The starting design is a 64-residue minibinder that lays a helix and a strand against an exposed run of strands on its target, a DUF3558 domain-containing protein from Aequorivita.

Target sequence: MNKIILLLTIFILTISCGNSEKSKDGSSGSIFKSEIESPCEILSETEIKEVLGIPPEAETTMEEKDRLYSMCKYKWESVPYNSEVRVGDIRKSVDNPAEMYVTIVKDVTAEQFKKAVATYDDGVNQQGIGEMASWSGKKRQVSFFKDGTLVHVYLRTSADEAENKKNVLAMAKSMSEKF

Starting binder: SKQKREIAEEFAKEMLRMAKKAGGPKNAYGIIEINGKPNYVDLYKLAYNEKKIAERVLEILNSL

Predicted starting complex, target first:
């Protein structure tokens, strides 16, 4: 999305730019990628698929929502996992597409992050992800803090919750490295 | 989604059928096993209403 927008605006760079927003001018001898504005732009679709082991050709359904906070929703209908469900003698299989939700909250202090994750009954601190991070198995989520930004990553890719934990930790670590 | 709704409706009917046969306090709960682990549906709270029970089961199936 970000690059597509940039490509479109390259043709009309003079729109009003005055801006600067993206301009990456300058000195970029050492580039600091701190201007992530959308939760859909933290990692590319390719990077996400590599973390999850999703085939490159699998179609990604991606939707950005901006309600109270910006959220990006990812779904892969062609990469389901199965759950067995039963009531009495009636047994069924249910396929669930893999999915990921990413939320960004900007202008967050370290204290606000600590308060937010302290409300998780089952929060477990995680080392090596951003400046601070917490994993909640009940939420299938990692929350991490870096450079004034709070990011929530929710991931459901398996009926095995240990696999979900492994995937969400790997994903959150990869995302945290972009800030 | 249509698959899960059809399953939820079938499960709601079976929960009610089993509750009617069980009698007593045990008929207040329906049990849906998910990968062998029980999840309980409070049929009494849902007034033994098949549509409300199916909606609750659908919520459970969507959260898997």
């Amino acid at each position: 999305m970000n690059k597509i927008i940039l490509l479109l605006t390259i043709f009309i760079l003079t729109i009003s730019c005055g801006n600067s927003e993206k301009s990456k001018d300058g000195s970029s001898g050492s580039i600091f990628k701190s201007e992530i504005e959308s939760p859909c732009e933290i990692l590319s679709e390719t990077e996400i698929k590599e973390v999850l082991g999703i085939p490159p050709e699998a179609e990604t359904t991606m939707e950005e929502k901006d309600r109270l906070y910006s959220m990006c929703k990812y779904k892969w209908e062609s990469v389901p996992y199965n759950s067995e469900v039963r009531v009495g003698d009636i047994r069924k299989s249910v396929d669930n597409p893999a999915e990921m939700y990413v939320t960004i909250v900007k202008d967050v202090t370290a204290e606000q992050f600590k308060k937010a994750v302290a409300t998780y009954d089952d929060g477990v601190n995680q080392q090596g992800i951003g400046e601070m991070a917490s994993w909640s198995g009940k939420k299938r989520q990692v929350s991490f803090f870096k450079d004034g930004t709070l990011v929530h990553v929710y991931l459901r890719t398996s009926a095995d919750e240990a696999e979900n934990k492994k995937n969400v930790l790997a994903m959150a670590k990869s995302m945290s490295e972009k800030f | 989604s249509k698959q899960k709704r059809e399953i939820a409706e079938e499960f709601a009917k079976e929960m009610l059928r089993m509750a009617k046969k069980a009698g007593g306090p045990k008929n207040a709960y329906g049990i849906i096993e998910i990968n062998g682990k029980p999840n309980y549906v409070d049929l009494y709270k849902l007034a033994y209403n098949e549509k409300k029970i199916a909606e609750r089961v659908l919520e459970i199936l969507n959260s898997l």

All structures and binding outcomes here come from computation, and none has been measured. Residues numbered up to 64 are the binder's, and those numbered 81 or higher are the target's.

The binder's first helix presents K4, I7, E10, F11, E14, M15 and M18 to a target surface that includes V85, V87, I90, K92 and V94. Its strand and the following loop run alongside the target's backbone, pairing E33 with R86 and N35 with E84. From the second helix, L61 rests on target V85, and the backbone of the binder's tail hydrogen-bonds to Y81, R140 and R156. Each mutant is built from and compared with the incumbent, the best design so far, which at first is this starting design.

The first swap is F11N, in the first helix, where the phenylalanine lies against target V85, R86, V87, I90 and K92. The mutant is predicted to bind far more weakly. No reliable bound arrangement emerges, probably because a small polar amide cannot cover the nonpolar surface that the ring covers.

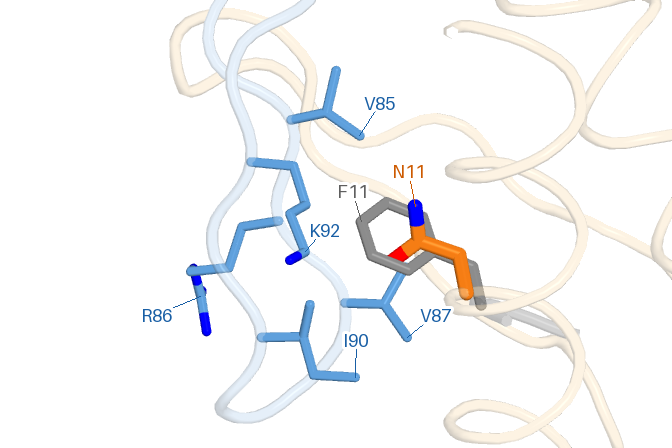
F11N beside target V85, R86, V87, I90 and K92, with the old side chain in gray, the new one in orange and target residues in blue. Each close-up shows one of several predicted models, with close polar atoms joined by dashes; a bond that most other predictions lack is treated as absent in the text.

E10A replaces a helix glutamate that leans on target I90 and forms a salt bridge with K92. The swap is predicted to be harmless, and with no gain the incumbent stays. Alanine loses the salt bridge and only grazes I90, which suggests that these contacts contribute little. Ion pairs open to water are often worth less than they appear.

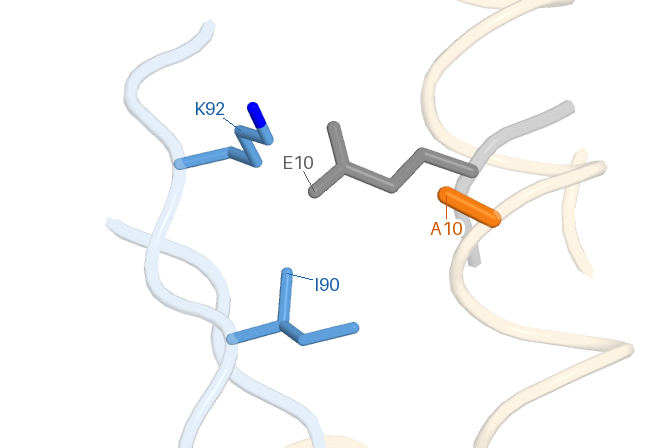
E10A with target I90 and K92.

On the binder's strand, I32F changes a residue that sits against target V87. Predicted binding is weaker. The phenylalanine still meets V87 and binder I34 gains contact with V85, but F11 loses I90 and L61 loses V85. The larger side chain seems to shift the packing around it.

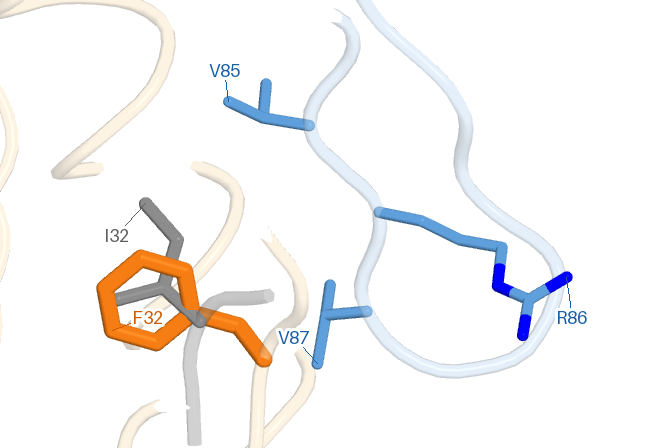
I32F next to target V85, R86 and V87.

One position earlier, I31F alters a strand residue that only brushes target R86 and V87. Predicted binding is essentially unchanged, and the swap is not kept. The ring makes the same glancing contact, so this side chain probably has little part in the interface.

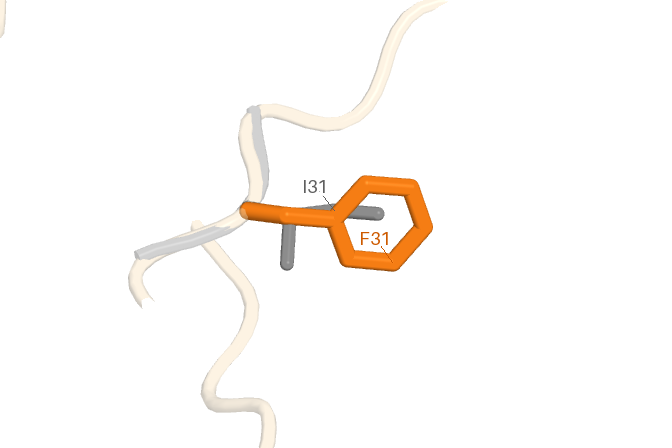
I31F, with the old binder overlaid on the new pose and no target residue near enough to draw.

The next mutant combines E14M, I32T and N35F. E14 touches target V87 and I90, I32 touches V87, and the loop residue N35 rests on S83 while hydrogen-bonding to the backbone of E84. Together the swaps are predicted to be very harmful. The binder cannot be placed with confidence; reduced nonpolar packing at 32 or the missing amide at 35 could contribute, but the effects cannot be separated.

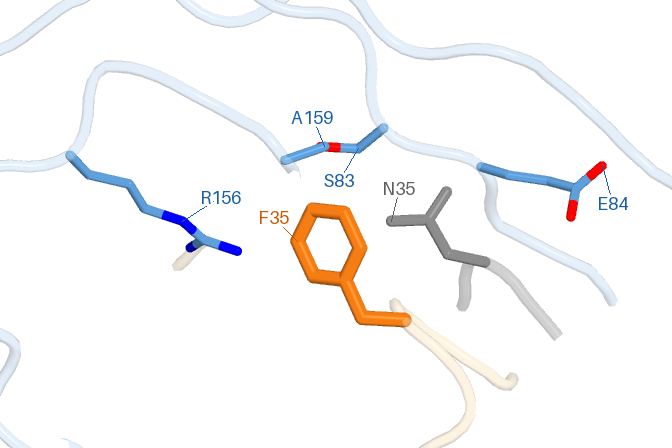
N35F among target S83, E84, R156 and A159.

E10F, E14Q and N35W change the glutamate paired with target K92, the glutamate over V87 and I90, and the asparagine beside S83 and E84. This mutant is predicted to bind more weakly. F10 lies on I90 and K92, Q14 keeps the old contacts, and W35 reaches A159 while retaining the backbone pairing with E84. Binder I32 and I34 also gain V85, and Q3 bonds to the D95 backbone. However, the side-chain hydrogen bond from 35 to E84 disappears, as does the bond from L64 to R140. These losses may outweigh the added contacts.

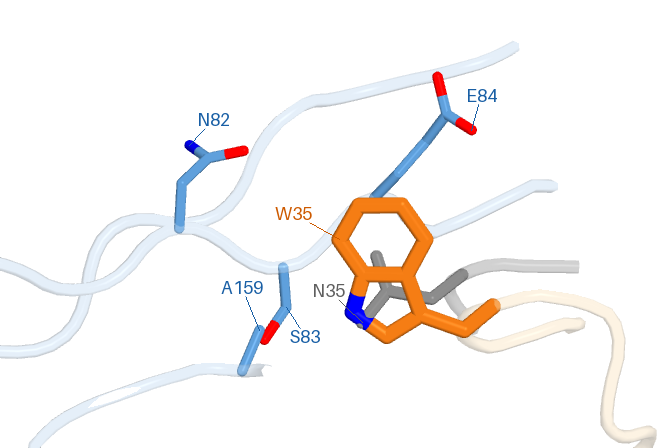
N35W with target N82, S83, E84 and A159.

In the second helix, L61F replaces the leucine resting on target V85. The swap is predicted to be helpful, and this mutant becomes the incumbent. F61 keeps V85, extends to V94 and makes a hydrogen bond from its backbone to N96. The ring probably spans the two valines better than leucine can.

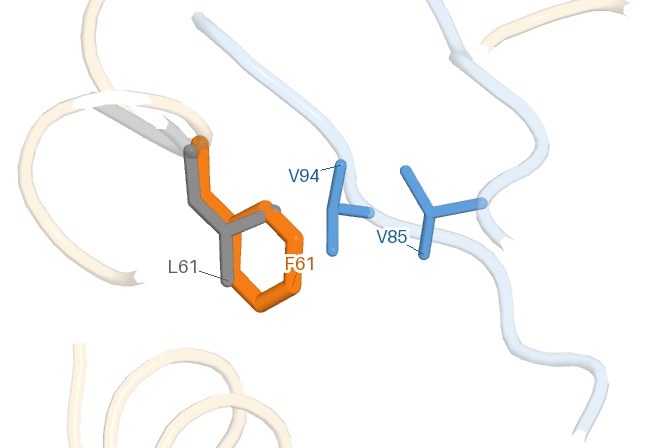
L61F beside target V85 and V94.

With F61 carried forward, F11R puts arginine in place of the ring lying among target V85, R86, V87, I90 and K92. Much weaker binding is predicted, with no dependable placement of the binder. Arginine is large, so size alone seems insufficient here. Its charge is likely unwelcome among nonpolar side chains and near K92.

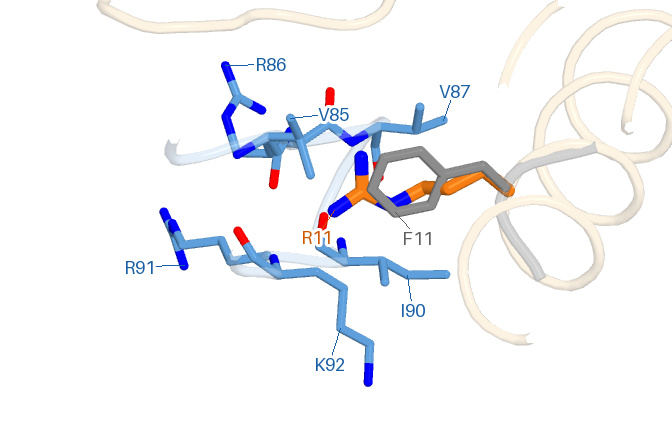
F11R overlaid on the earlier design's pose, with target V85, R86, V87, I90, R91 and K92.

I32T, E33Y and N35Y come as a set. I32 contacts target V87, E33 has both a backbone pairing and a salt bridge with R86, and N35 sits at S83 and E84. The set is predicted to be strongly harmful. T32 bonds to the R86 backbone, Y35 adds A159 and a bond to the N82 backbone, and binder I7 gains V94. Y33 keeps the pairing but loses the salt bridge, while F11 leaves I90, and the bonds from F61 to N96 and N62 to R156 vanish. The lost charge pair and the disturbance of both helices are plausible causes.

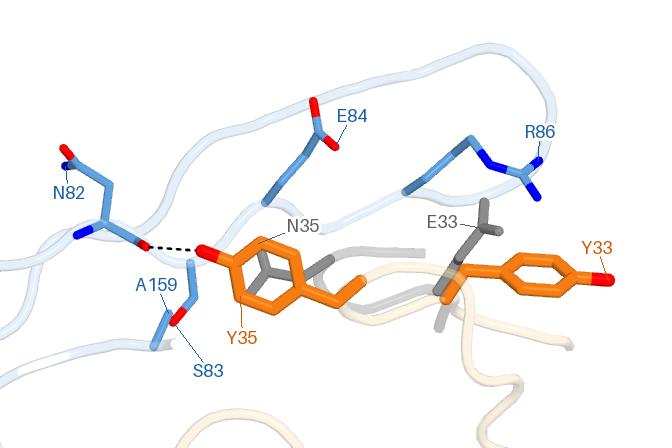
N35Y and E33Y with target N82, S83, E84, R86 and A159.

Another mutant carries F11Y, M15N and E59D. F11 covers the patch around target V85, V87 and I90, M15 also touches V87, and E59, in the second helix, has no lasting target contact. It is predicted to bind far more weakly, and its position on the target is uncertain. Adding polar groups at both 11 and 15 likely spoils the nonpolar face of the first helix, though neither swap is tested alone.

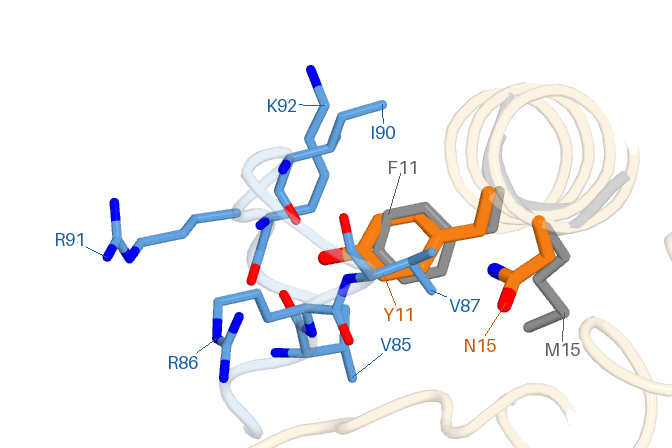
F11Y and M15N superposed on the earlier design's pose, near target V85, V87, I90 and K92.

K4L, M18L and F61S involve both helices. K4 lies on target V94 and hydrogen-bonds to N96 and the D95 backbone, M18 touches G88, and F61 spans V85 and V94. The predicted effect is severe harm, with no trustworthy complex. Serine presumably gives up the ring's packing, and leucine cannot make the lysine's side-chain hydrogen bonds.

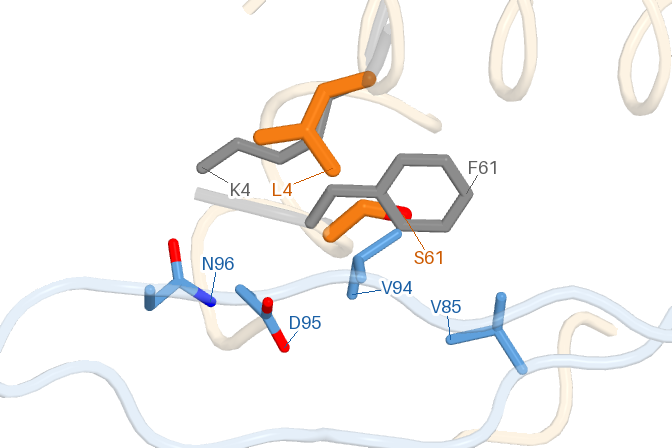
K4L and F61S placed on the earlier design's pose, with target V85, V94, D95 and N96.

E10R, E14Q and E33Y replace three glutamates: E10 by target I90 and K92, E14 on V87 and I90, and E33 paired with R86. Binding is predicted to be much weaker, and no clear bound position is found. Three negative charges go and a positive one arrives, which probably suits a surface bearing R86 and K92 poorly. Given E10A, loss of the K92 salt bridge alone is an unlikely explanation.

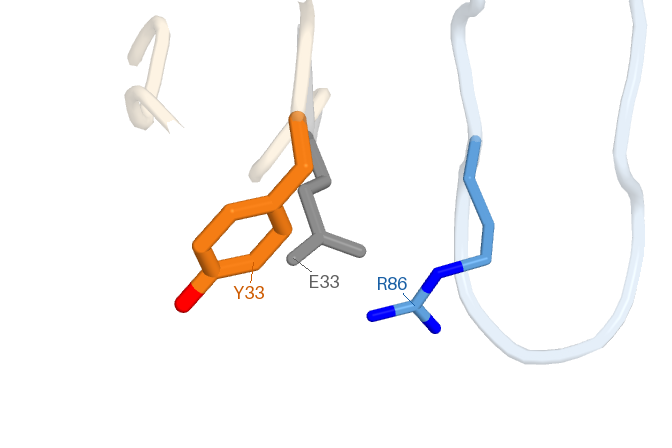
E33Y overlaid on the earlier design's pose, beside target R86.

E14V changes only the helix glutamate that touches target V87 and I90. It is predicted to be harmless but no better, so the incumbent keeps E14. Valine holds on to V87, while both it and binder E10 lose I90. The charge at 14 therefore appears dispensable.

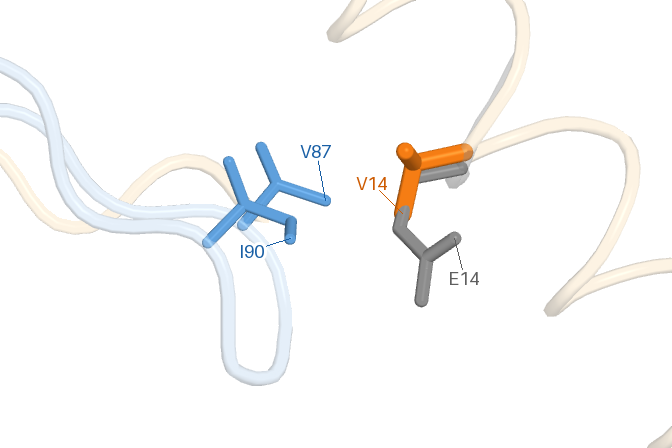
E14V with target V87 and I90.

K4D, E10W and R56E are made together. K4 engages target V94, D95 and N96, E10 meets I90 and K92, and R56, in the second helix, makes no consistent contact. The mutant is predicted to bind far more weakly. With no reliable complex, contacts cannot explain why. One possibility is that aspartate is too short to replace lysine and is repelled by D95.

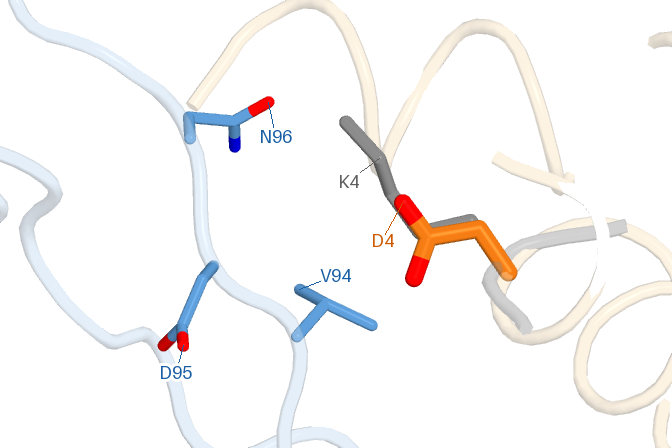
K4D set on the earlier design's pose, with target V94, D95 and N96.

E10Q, I34S and N35Q alter helix, strand and loop. E10 touches target I90 and pairs with K92, I34 only skims E84 and V85, and N35 rests on S83 and bonds to the E84 backbone. This mutant is predicted to bind more tightly and becomes the incumbent, with all three swaps carried forward. Q10 keeps I90 without the salt bridge, and S34 hydrogen-bonds to the E84 backbone. Q35 leaves S83 and E84 to lie against A159 and bond to its backbone, while binder I32 moves from V87 to V85. Serine may take over the hold on E84 as the longer glutamine reaches a new partner, but the gain belongs to the set.

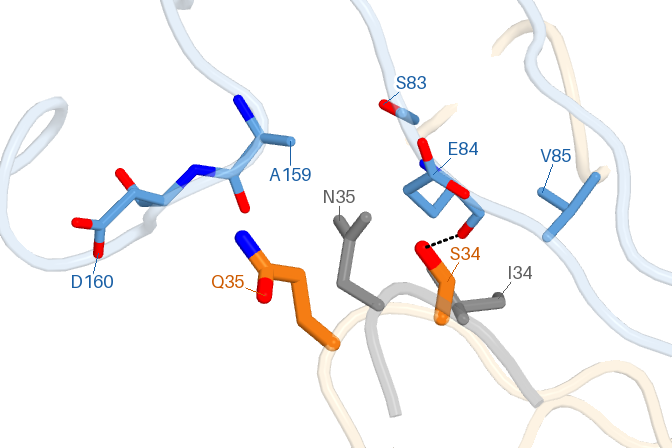
N35Q and I34S among target S83, E84, V85, A159 and D160.

I31F, E33D and F61L change the isoleucine grazing target R86 and V87, the glutamate paired with R86, and the ring on V85 and V94. The combination is predicted to be very harmful, leaving the binder without a convincing placement. I31F alone is neutral in the starting design, so suspicion falls on undoing L61F and on shortening the acid that reaches R86.

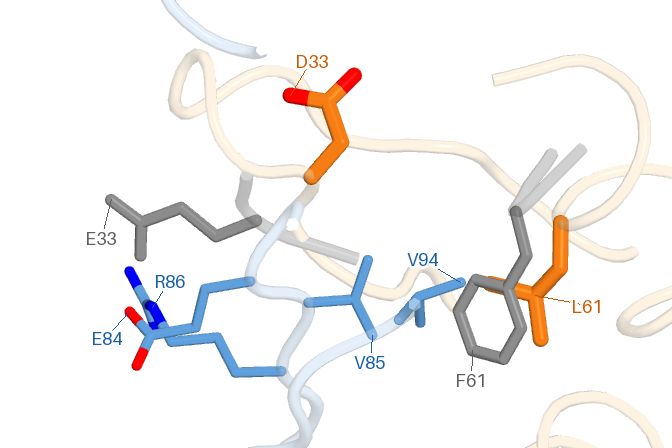
F61L and E33D with target E84, V85, R86 and V94.

K4M, I7G and N62R replace the lysine at target V94, D95 and N96, the isoleucine lying on K92, and a second-helix residue whose backbone bonds to R156. Far weaker binding is predicted, and the bound arrangement is unresolved. Glycine removes packing and tends to destabilize helices, while methionine lacks lysine's hydrogen-bonding tip; either could matter, as could an arginine near R156.

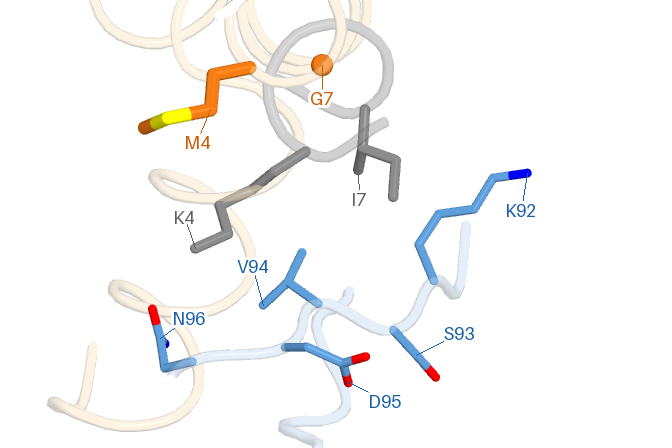
K4M and I7G superposed on the earlier design's pose, with target K92, S93, V94, D95 and N96.

I7M, F11G and F61Y change the isoleucine on target K92, the ring over V85, V87 and I90, and the ring over V85 and V94. These swaps are predicted to be highly harmful, with no reliable complex. Losing the F11 ring is the likeliest cause, given the single swaps there, so the result says little about M7 or Y61.

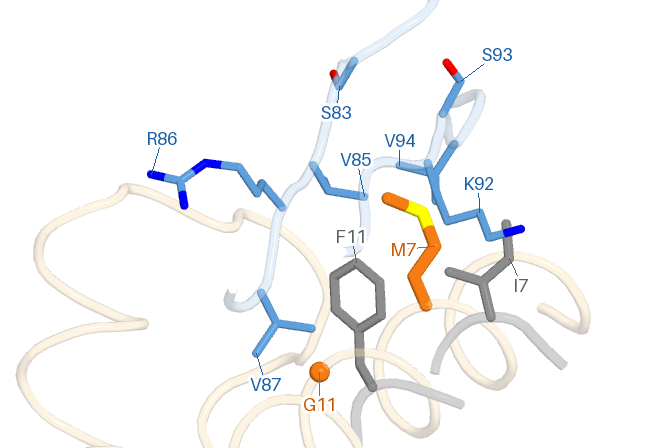
F11G and I7M overlaid on the earlier design's pose, near target V85, R86, V87, K92 and V94.

The best design overall carries E10Q, I34S, N35Q and L61F. It is predicted to bind far more tightly than the start, and its interface is modelled with confidence.

Final binder: SKQKREIAEQFAKEMLRMAKKAGGPKNAYGIIESQGKPNYVDLYKLAYNEKKIAERVLEIFNSL

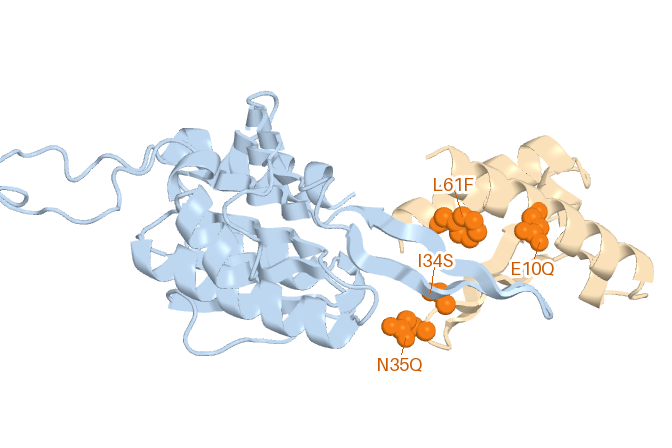
The whole final complex, with the target in pale blue, the binder in pale orange and the side chains that differ from the start as orange spheres.

The predictions favor a binder that covers the target's nonpolar strand surface with two phenylalanines: F11 over V85, V87 and I90, and F61 across V85 and V94. Along the target's backbone, they favor isoleucine over phenylalanine at 32, and the best design keeps E33 paired with R86. Serine at 34 and glutamine at 35, which bond to the backbones of E84 and A159, are favored as a set with Q10. K4, I7 and M15 are sensible to retain, although the evidence for them, as for E33, comes only from combined swaps.

Positions 10, 14 and 31 each tolerate a single swap, and the salt bridge to target K92 appears optional. The predictions argue most clearly against a polar or charged replacement for F11 and against added bulk at 32. More tentatively, they disfavor aromatic residues at 35, a smaller side chain at 61, and stripping several acids from the side of the binder that faces R86 and K92.